# Side-chain swaps in a minibinder for a protein-glutamate methylesterase

The target is a protein-glutamate methylesterase from Bacteroidota.

Target sequence: MNIPDQKFKVVVIGGSAGSFSVVSRILSQLDPSFSVPIVLCLHRLKHIRSGLVEGLNMKSKIPVVEPYDKDKLRPGIAMLAPSNYHLFVEFDGTVSLSTEEVNNHSRPSIDYAFSSAAFAFREKALGIILTGANRDGAQGIKCIHDKKGFTIVQDPASCEVDTMPRAALKLFTPNQVLKPDEIVQVLNQLKG

Starting binder: DDIDFDSFSDEQLEFFAKFFARMLRSLLRRAANGEDGGEARERIADLLEEFQRAQAQRARRRRQ

Every structure and outcome here is a computed prediction, with no affinity measurement behind it.

## The binder's first helix

Can we order a candidate with lysine in place of the binder's Phe15 without worrying about losing binding?

Result: Yes, predicted binding improves, and this becomes the current lead. Phe15 lay against the target's Val102, His105, Ser109, Asp111 and Tyr112. Lysine still leans on His105 and Tyr112, but adds a hydrogen bond to Ser109 and salt bridges to Asp111 and Asp136. A positive charge probably suits this acidic spot better than a ring.

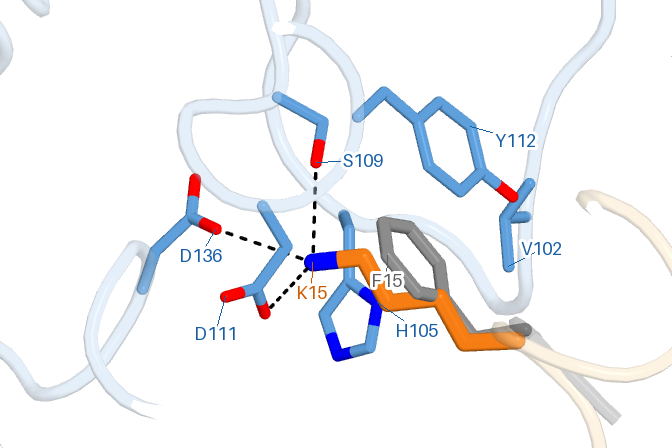
Lysine in place of Phe15 near the target's Asp111, Tyr112 and Asp136, with the old side chain gray, the new orange and target residues blue. In every panel, a dashed line is a polar contact in that particular model; the text follows the consensus of the predictions, so the two can differ.

Are glutamine in place of Glu11, threonine in place of Phe16 and tyrosine in place of Arg25 expected to increase affinity?

Result: No; a large decrease is expected. All three positions let go of the target: Glu11 had hydrogen-bonded to His105, Phe16 had rested on Asp111 and Gln139, and Arg25 had paired with Glu100. The blame cannot be divided among them.

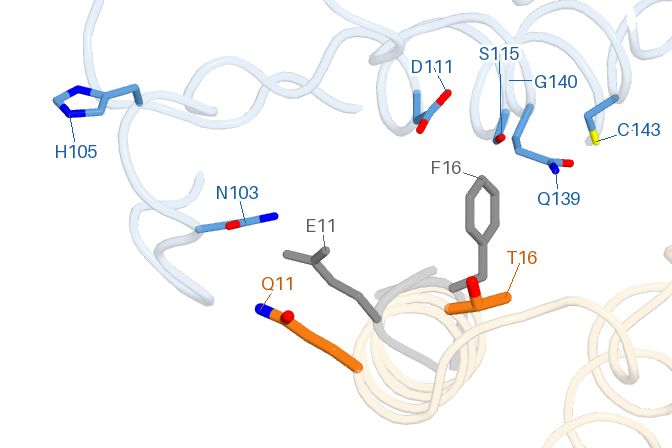
Threonine at 16 and glutamine at 11, with the target's His105, Asp111 and Gln139.

Is it neutral for binding to put asparagine in place of Glu11, serine in place of Phe16 and leucine in place of Phe19?

Result: No, it is predicted to be very detrimental. Position 11 again releases the target's His105, and serine offers only a hydrogen bond to Gln139. Leucine keeps Phe88, Tyr112 and Ser115 but misses Ser116 and Phe119. Losing two large rings may leave the interface underfilled.

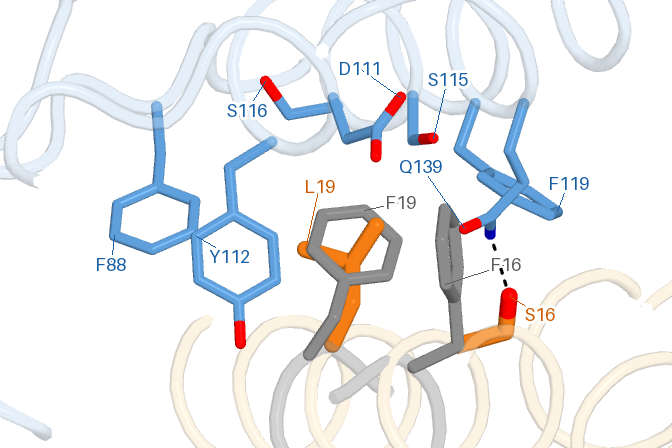
Leucine at 19 and serine at 16, with the target's Phe88, Tyr112, Phe119 and Gln139.

Would valine in place of Lys18 and histidine in place of Arg22 compromise the binder's hold?

Result: Unlikely; the modelled hold tightens, and both swaps enter the current lead. Valine retains lysine's contact with the target's Val102 and adds Glu100. Histidine still meets Phe88 and Ser96, while a hydrogen bond replaces the salt bridge to Glu90. Shorter, less flexible side chains may settle here more easily.

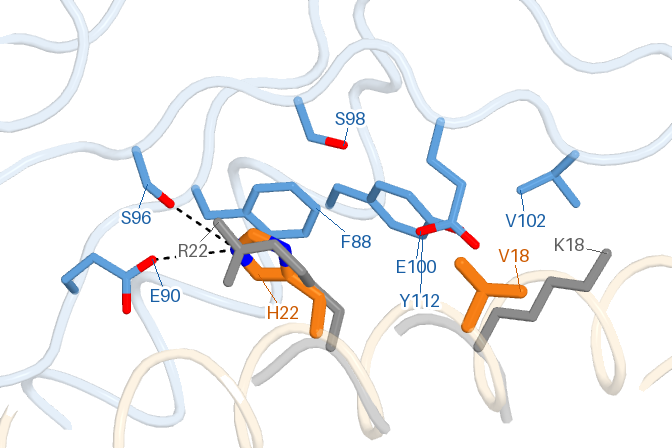
Histidine at 22 and valine at 18, with the target's Phe88, Glu90, Ser96 and Val102.

Should a candidate with lysine in place of Gln12 and tyrosine in place of Arg30 be considered a downgrade?

Result: No, it is predicted to be a lateral move, and the current lead stays. Position 12 only grazes the target's Gln139 either way. Tyrosine gives up salt bridges to Glu90 and Asp92 and a hydrogen bond to Thr94, but lies against Phe91 and Asp92, which may compensate.

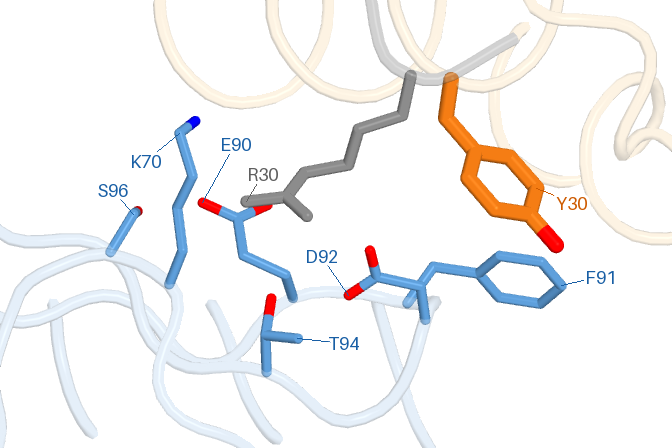
Tyrosine in place of Arg30, with the target's Glu90, Phe91, Asp92 and Thr94.

## The N-terminal loop and the rim

What is the likely effect of glutamate in place of Asp2 and valine in place of Glu14?

Result: Likely a gain in binding, and both are carried forward. Position 2 still just brushes the target's Asp146, and valine drops faint contacts with Val102 and Asn103. The benefit may be indirect: the binder's Asp1 now reaches the target's Lys147 and Lys148, and its Ile3 meets Cys143.

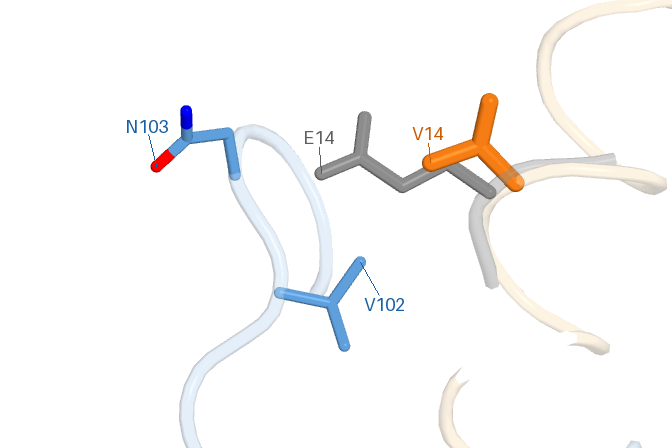
Valine in place of Glu14, with the target's Val102 and Asn103.

Can we safely order asparagine in place of Asp1, alanine in place of Leu27 and asparagine in place of Glu50?

Result: Yes, predicted binding improves, and all three join the current lead. Yet Asn1 loosens from the target's Lys147 and Lys148, Ala27 hardly reaches Phe91, and Asn50 keeps Phe119 but loses a salt bridge to Lys147. The binder's Asp46 gains contact with Phe119, but the contacts do not readily explain the improvement.

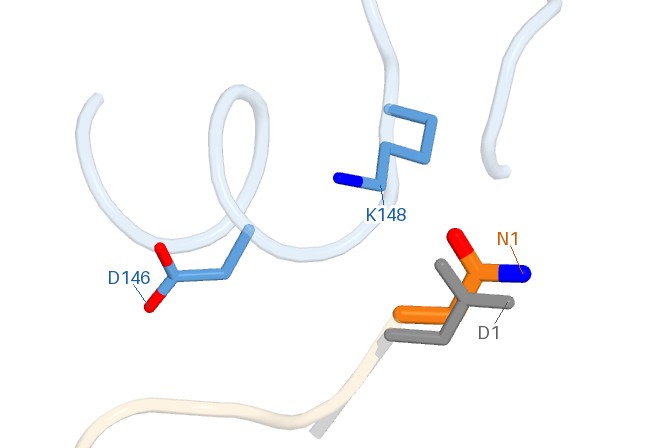
Asparagine in place of Asp1, with the target's Asp146 and Lys148.

Are aspartate in place of Gln12, arginine in place of Leu28 and leucine in place of Arg30 expected to raise affinity?

Result: No; little change is expected, so none is kept. Asp12 trades a hydrogen bond to the target's Asp111 for repulsion from it, plus a salt bridge to Arg135. Position 28 stays off the target. Leu30 touches Phe91 and Asp92 but lacks arginine's polar bonds.

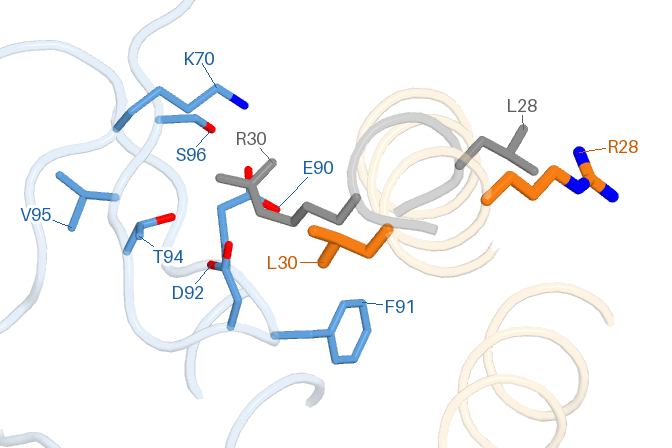
Leucine at 30 and arginine at 28, with the target's Glu90, Phe91 and Asp92.

Is aspartate in place of Gln12, together with alanine in place of Arg63, a neutral change?

Result: Yes, neutral in the prediction, and the current lead stands. Position 63 has no stable partner before or after. Asp12, now also touching the target's Gln139, again sits between attraction to Arg135 and repulsion from Asp111, which plausibly cancel.

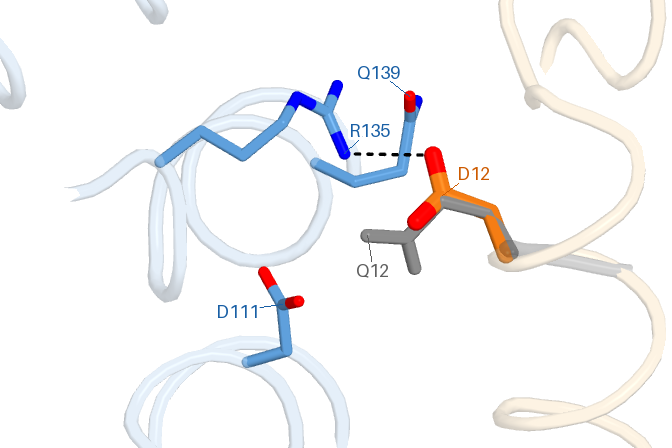
Aspartate in place of Gln12, with the target's Asp111, Arg135 and Gln139.

## Around the target's Phe119 and Phe91

Would methionine in place of Phe19 and glutamate in place of Asp46 compromise the hold?

Result: Yes, the predicted hold weakens greatly. Methionine keeps most of the ring's partners, missing only the target's Ser116. On the binder's second helix, Glu46 loses aspartate's contact with Phe119 and its salt bridges to Arg122 and Lys147. Length may matter as much as charge there, though either swap could be responsible.

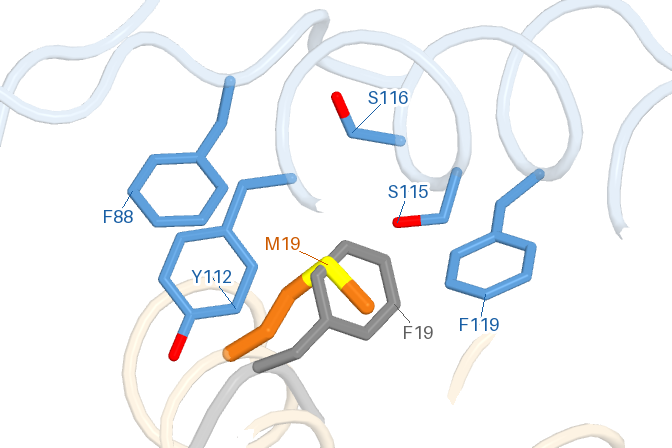
Methionine in place of Phe19, with the target's Phe88, Tyr112, Ser116 and Phe119.

Is a candidate with leucine in place of each of Arg30, Ala31 and Glu39 a downgrade?

Result: Yes, a steep predicted downgrade. Leu30 forfeits the salt bridge to the target's Asp92 and the hydrogen bond to Thr94. Position 31 remains out of contact, and position 39 leaves Phe91. The binder shifts, and its Ile3 comes away from the target's Phe119, Cys143 and Lys147.

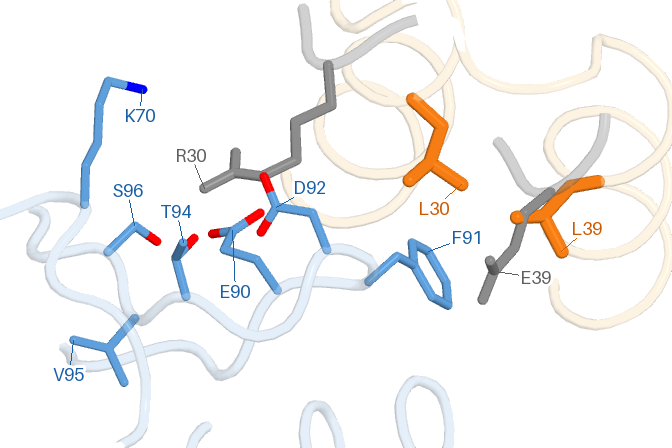
Leucines at 30 and 39, with the target's Glu90, Phe91 and Asp92.

What is the likely effect of leucine in place of Arg30 alone?

Result: Likely a large loss in binding. The same polar bonds vanish, the binder shifts, and its Ile3 again detaches. Arginine probably helps set the binder's position on this acidic patch. Still, leucine and tyrosine were tolerated here alongside other swaps, so the need depends on context in a way the contacts leave unexplained.

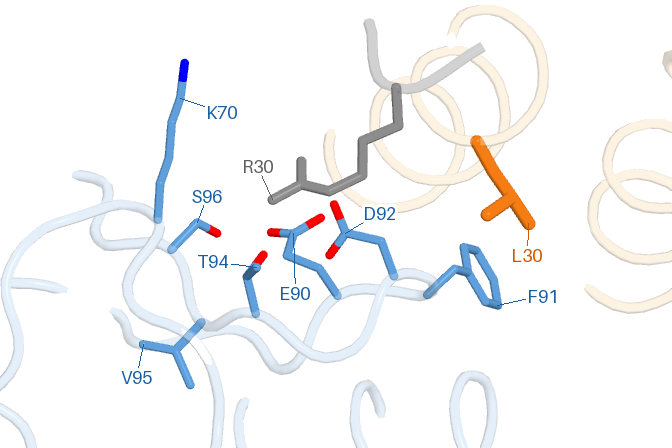
Leucine in place of Arg30, with the target's Glu90, Phe91, Asp92 and Thr94.

## The binder's termini

Can we order alanine in place of Arg62 without risking binding?

Result: Yes, predicted binding holds steady, though the swap is not adopted. Neither side chain engages the target from this far end of the second helix.

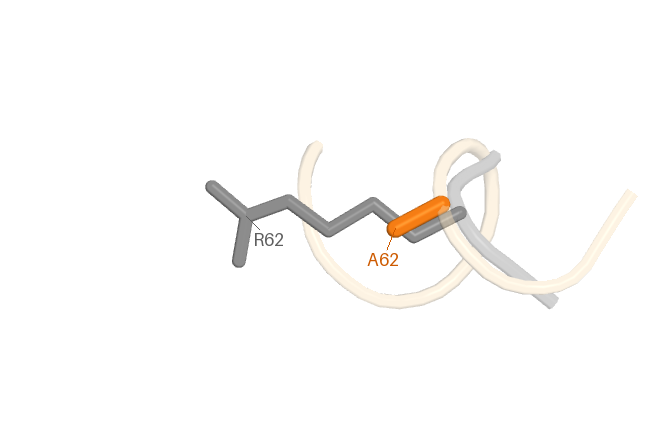
Alanine in place of Arg62, with no target residue close enough to draw.

Are aspartate in place of Asn1 and alanine in place of Ser7 expected to increase affinity?

Result: No; no real change is expected, and the current lead remains. Aspartate turns a glancing contact into a salt bridge with the target's Lys148, perhaps offsetting the loss of serine's hydrogen bond to Gln139 and contact with Lys142.

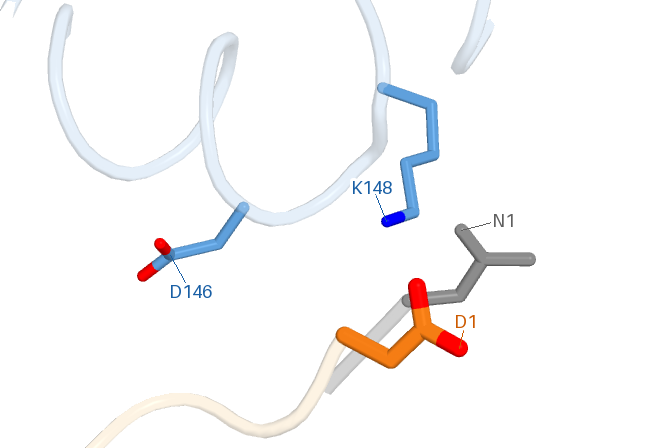
Aspartate in place of Asn1, with the target's Asp146 and Lys148.

## The two helices and the loop

Are aspartate in place of Ser26 and alanine in place of Arg43 neutral for binding?

Result: No, they are predicted to do great harm. Serine hydrogen-bonded to the target's Glu90, whereas aspartate, though touching Phe91, brings a like charge beside it. Ala43 meets Phe119 but loses arginine's contact with Phe91 and hydrogen bond to the Ala120 backbone. Both changes could contribute.

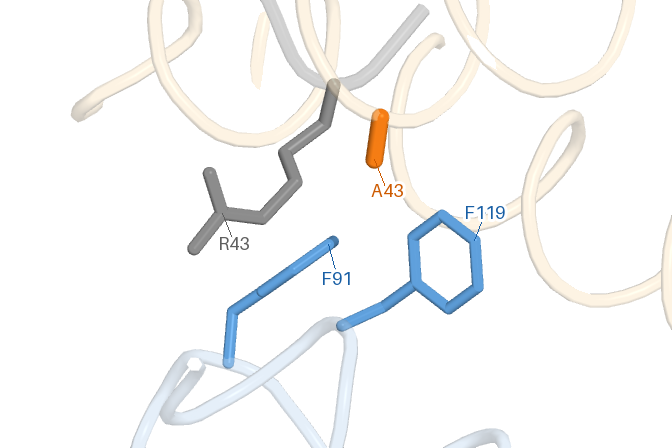
Alanine in place of Arg43, with the old binder laid onto the new pose, near the target's Phe91 and Phe119.

Would methionine in place of Ala40 compromise the hold?

Result: Yes, severely, according to the prediction. Both side chains touch the target's Phe91, but the binder's Arg30 now loses that ring, and its Arg29 approaches the target's like-charged Lys70. The extra bulk probably crowds a space suited to alanine.

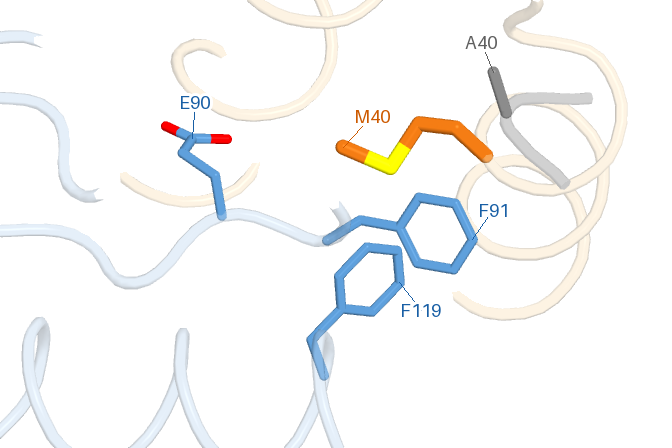
Methionine in place of Ala40, with the target's Glu90, Phe91 and Phe119.

Should glutamate in place of Asp4 and threonine in place of Glu39 count as a downgrade?

Result: Yes, a predicted downgrade. Glu4 loses aspartate's salt bridge to the target's Lys142 and backbone hydrogen bond to Asp146, while Thr39 leaves Phe91. As at position 46, keeping the charge does not keep the contacts.

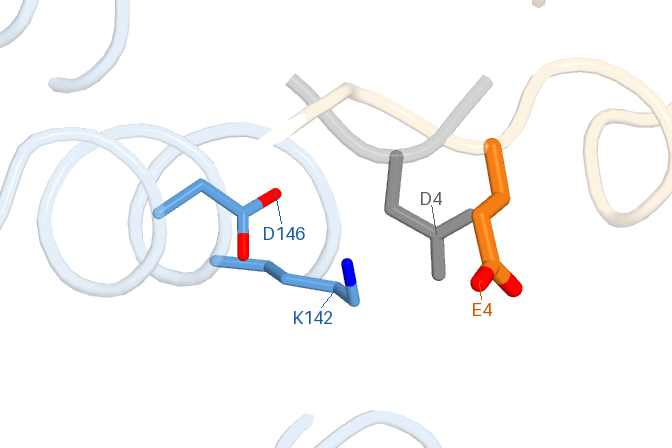
Glutamate in place of Asp4, with the target's Lys142 and Asp146.

What is the likely effect of methionine in place of Asp4, leucine in place of Phe19 and alanine in place of His22?

Result: Likely a large loss in binding. The binder cannot be placed reliably, so the new contacts are unknown. The swaps remove a partner of the target's Lys142 and two rings that rested on Phe88, perhaps too many anchors at once.

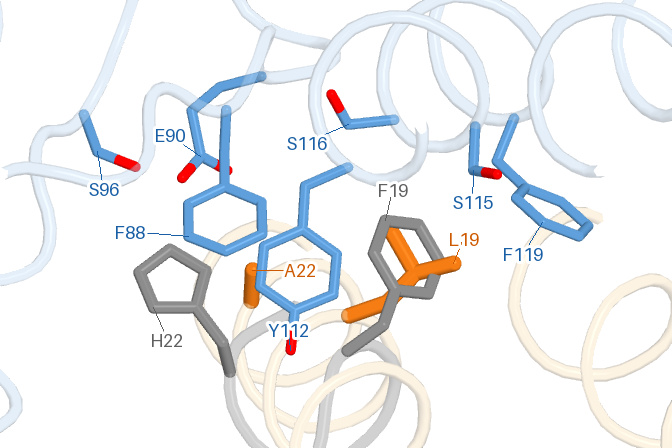
Leucine at 19 and alanine at 22, with the target's Phe88, Ser96, Tyr112 and Phe119.

## What the target wants from a binder

The best design carries Asn1, Glu2, Val14, Lys15, Val18, His22, Ala27 and Asn50. It is predicted to bind far better than the start, through a confidently modelled interface.

Final binder: NEIDFDSFSDEQLVKFAVFFAHMLRSALRRAANGEDGGEARERIADLLENFQRAQAQRARRRRQ

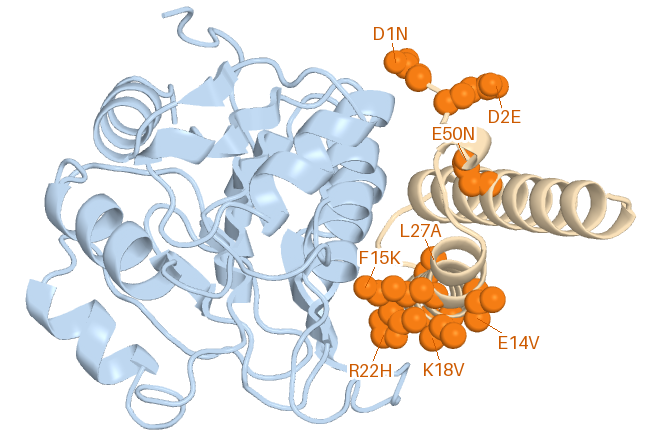
The final complex, with the target pale blue, the binder pale orange and side chains that differ from the start as orange spheres.

The predictions favor an aromatic center: the binder's Phe19 spanning the target's Phe88, Tyr112 and Phe119, with Phe16 and Phe20 alongside. Around it they favor matched charges, with Lys15 at the target's Asp111 and Asp136, Arg30 at Asp92, Asp46 at Arg122 and Lys147, and Asp4 at Lys142. Compact Val18 and His22 do well as a pair, and position 40 appears to need a small side chain.

They disfavor bulk at 40 and leucine alone at 30. With less certainty, since these swaps came in groups, they also disfavor replacing the rings at 16 and 19, lengthening the aspartates at 4 and 46, trimming Arg43, and putting an acid beside the target's Glu90. Binder positions 12, 62 and 63 appear to leave room for choice.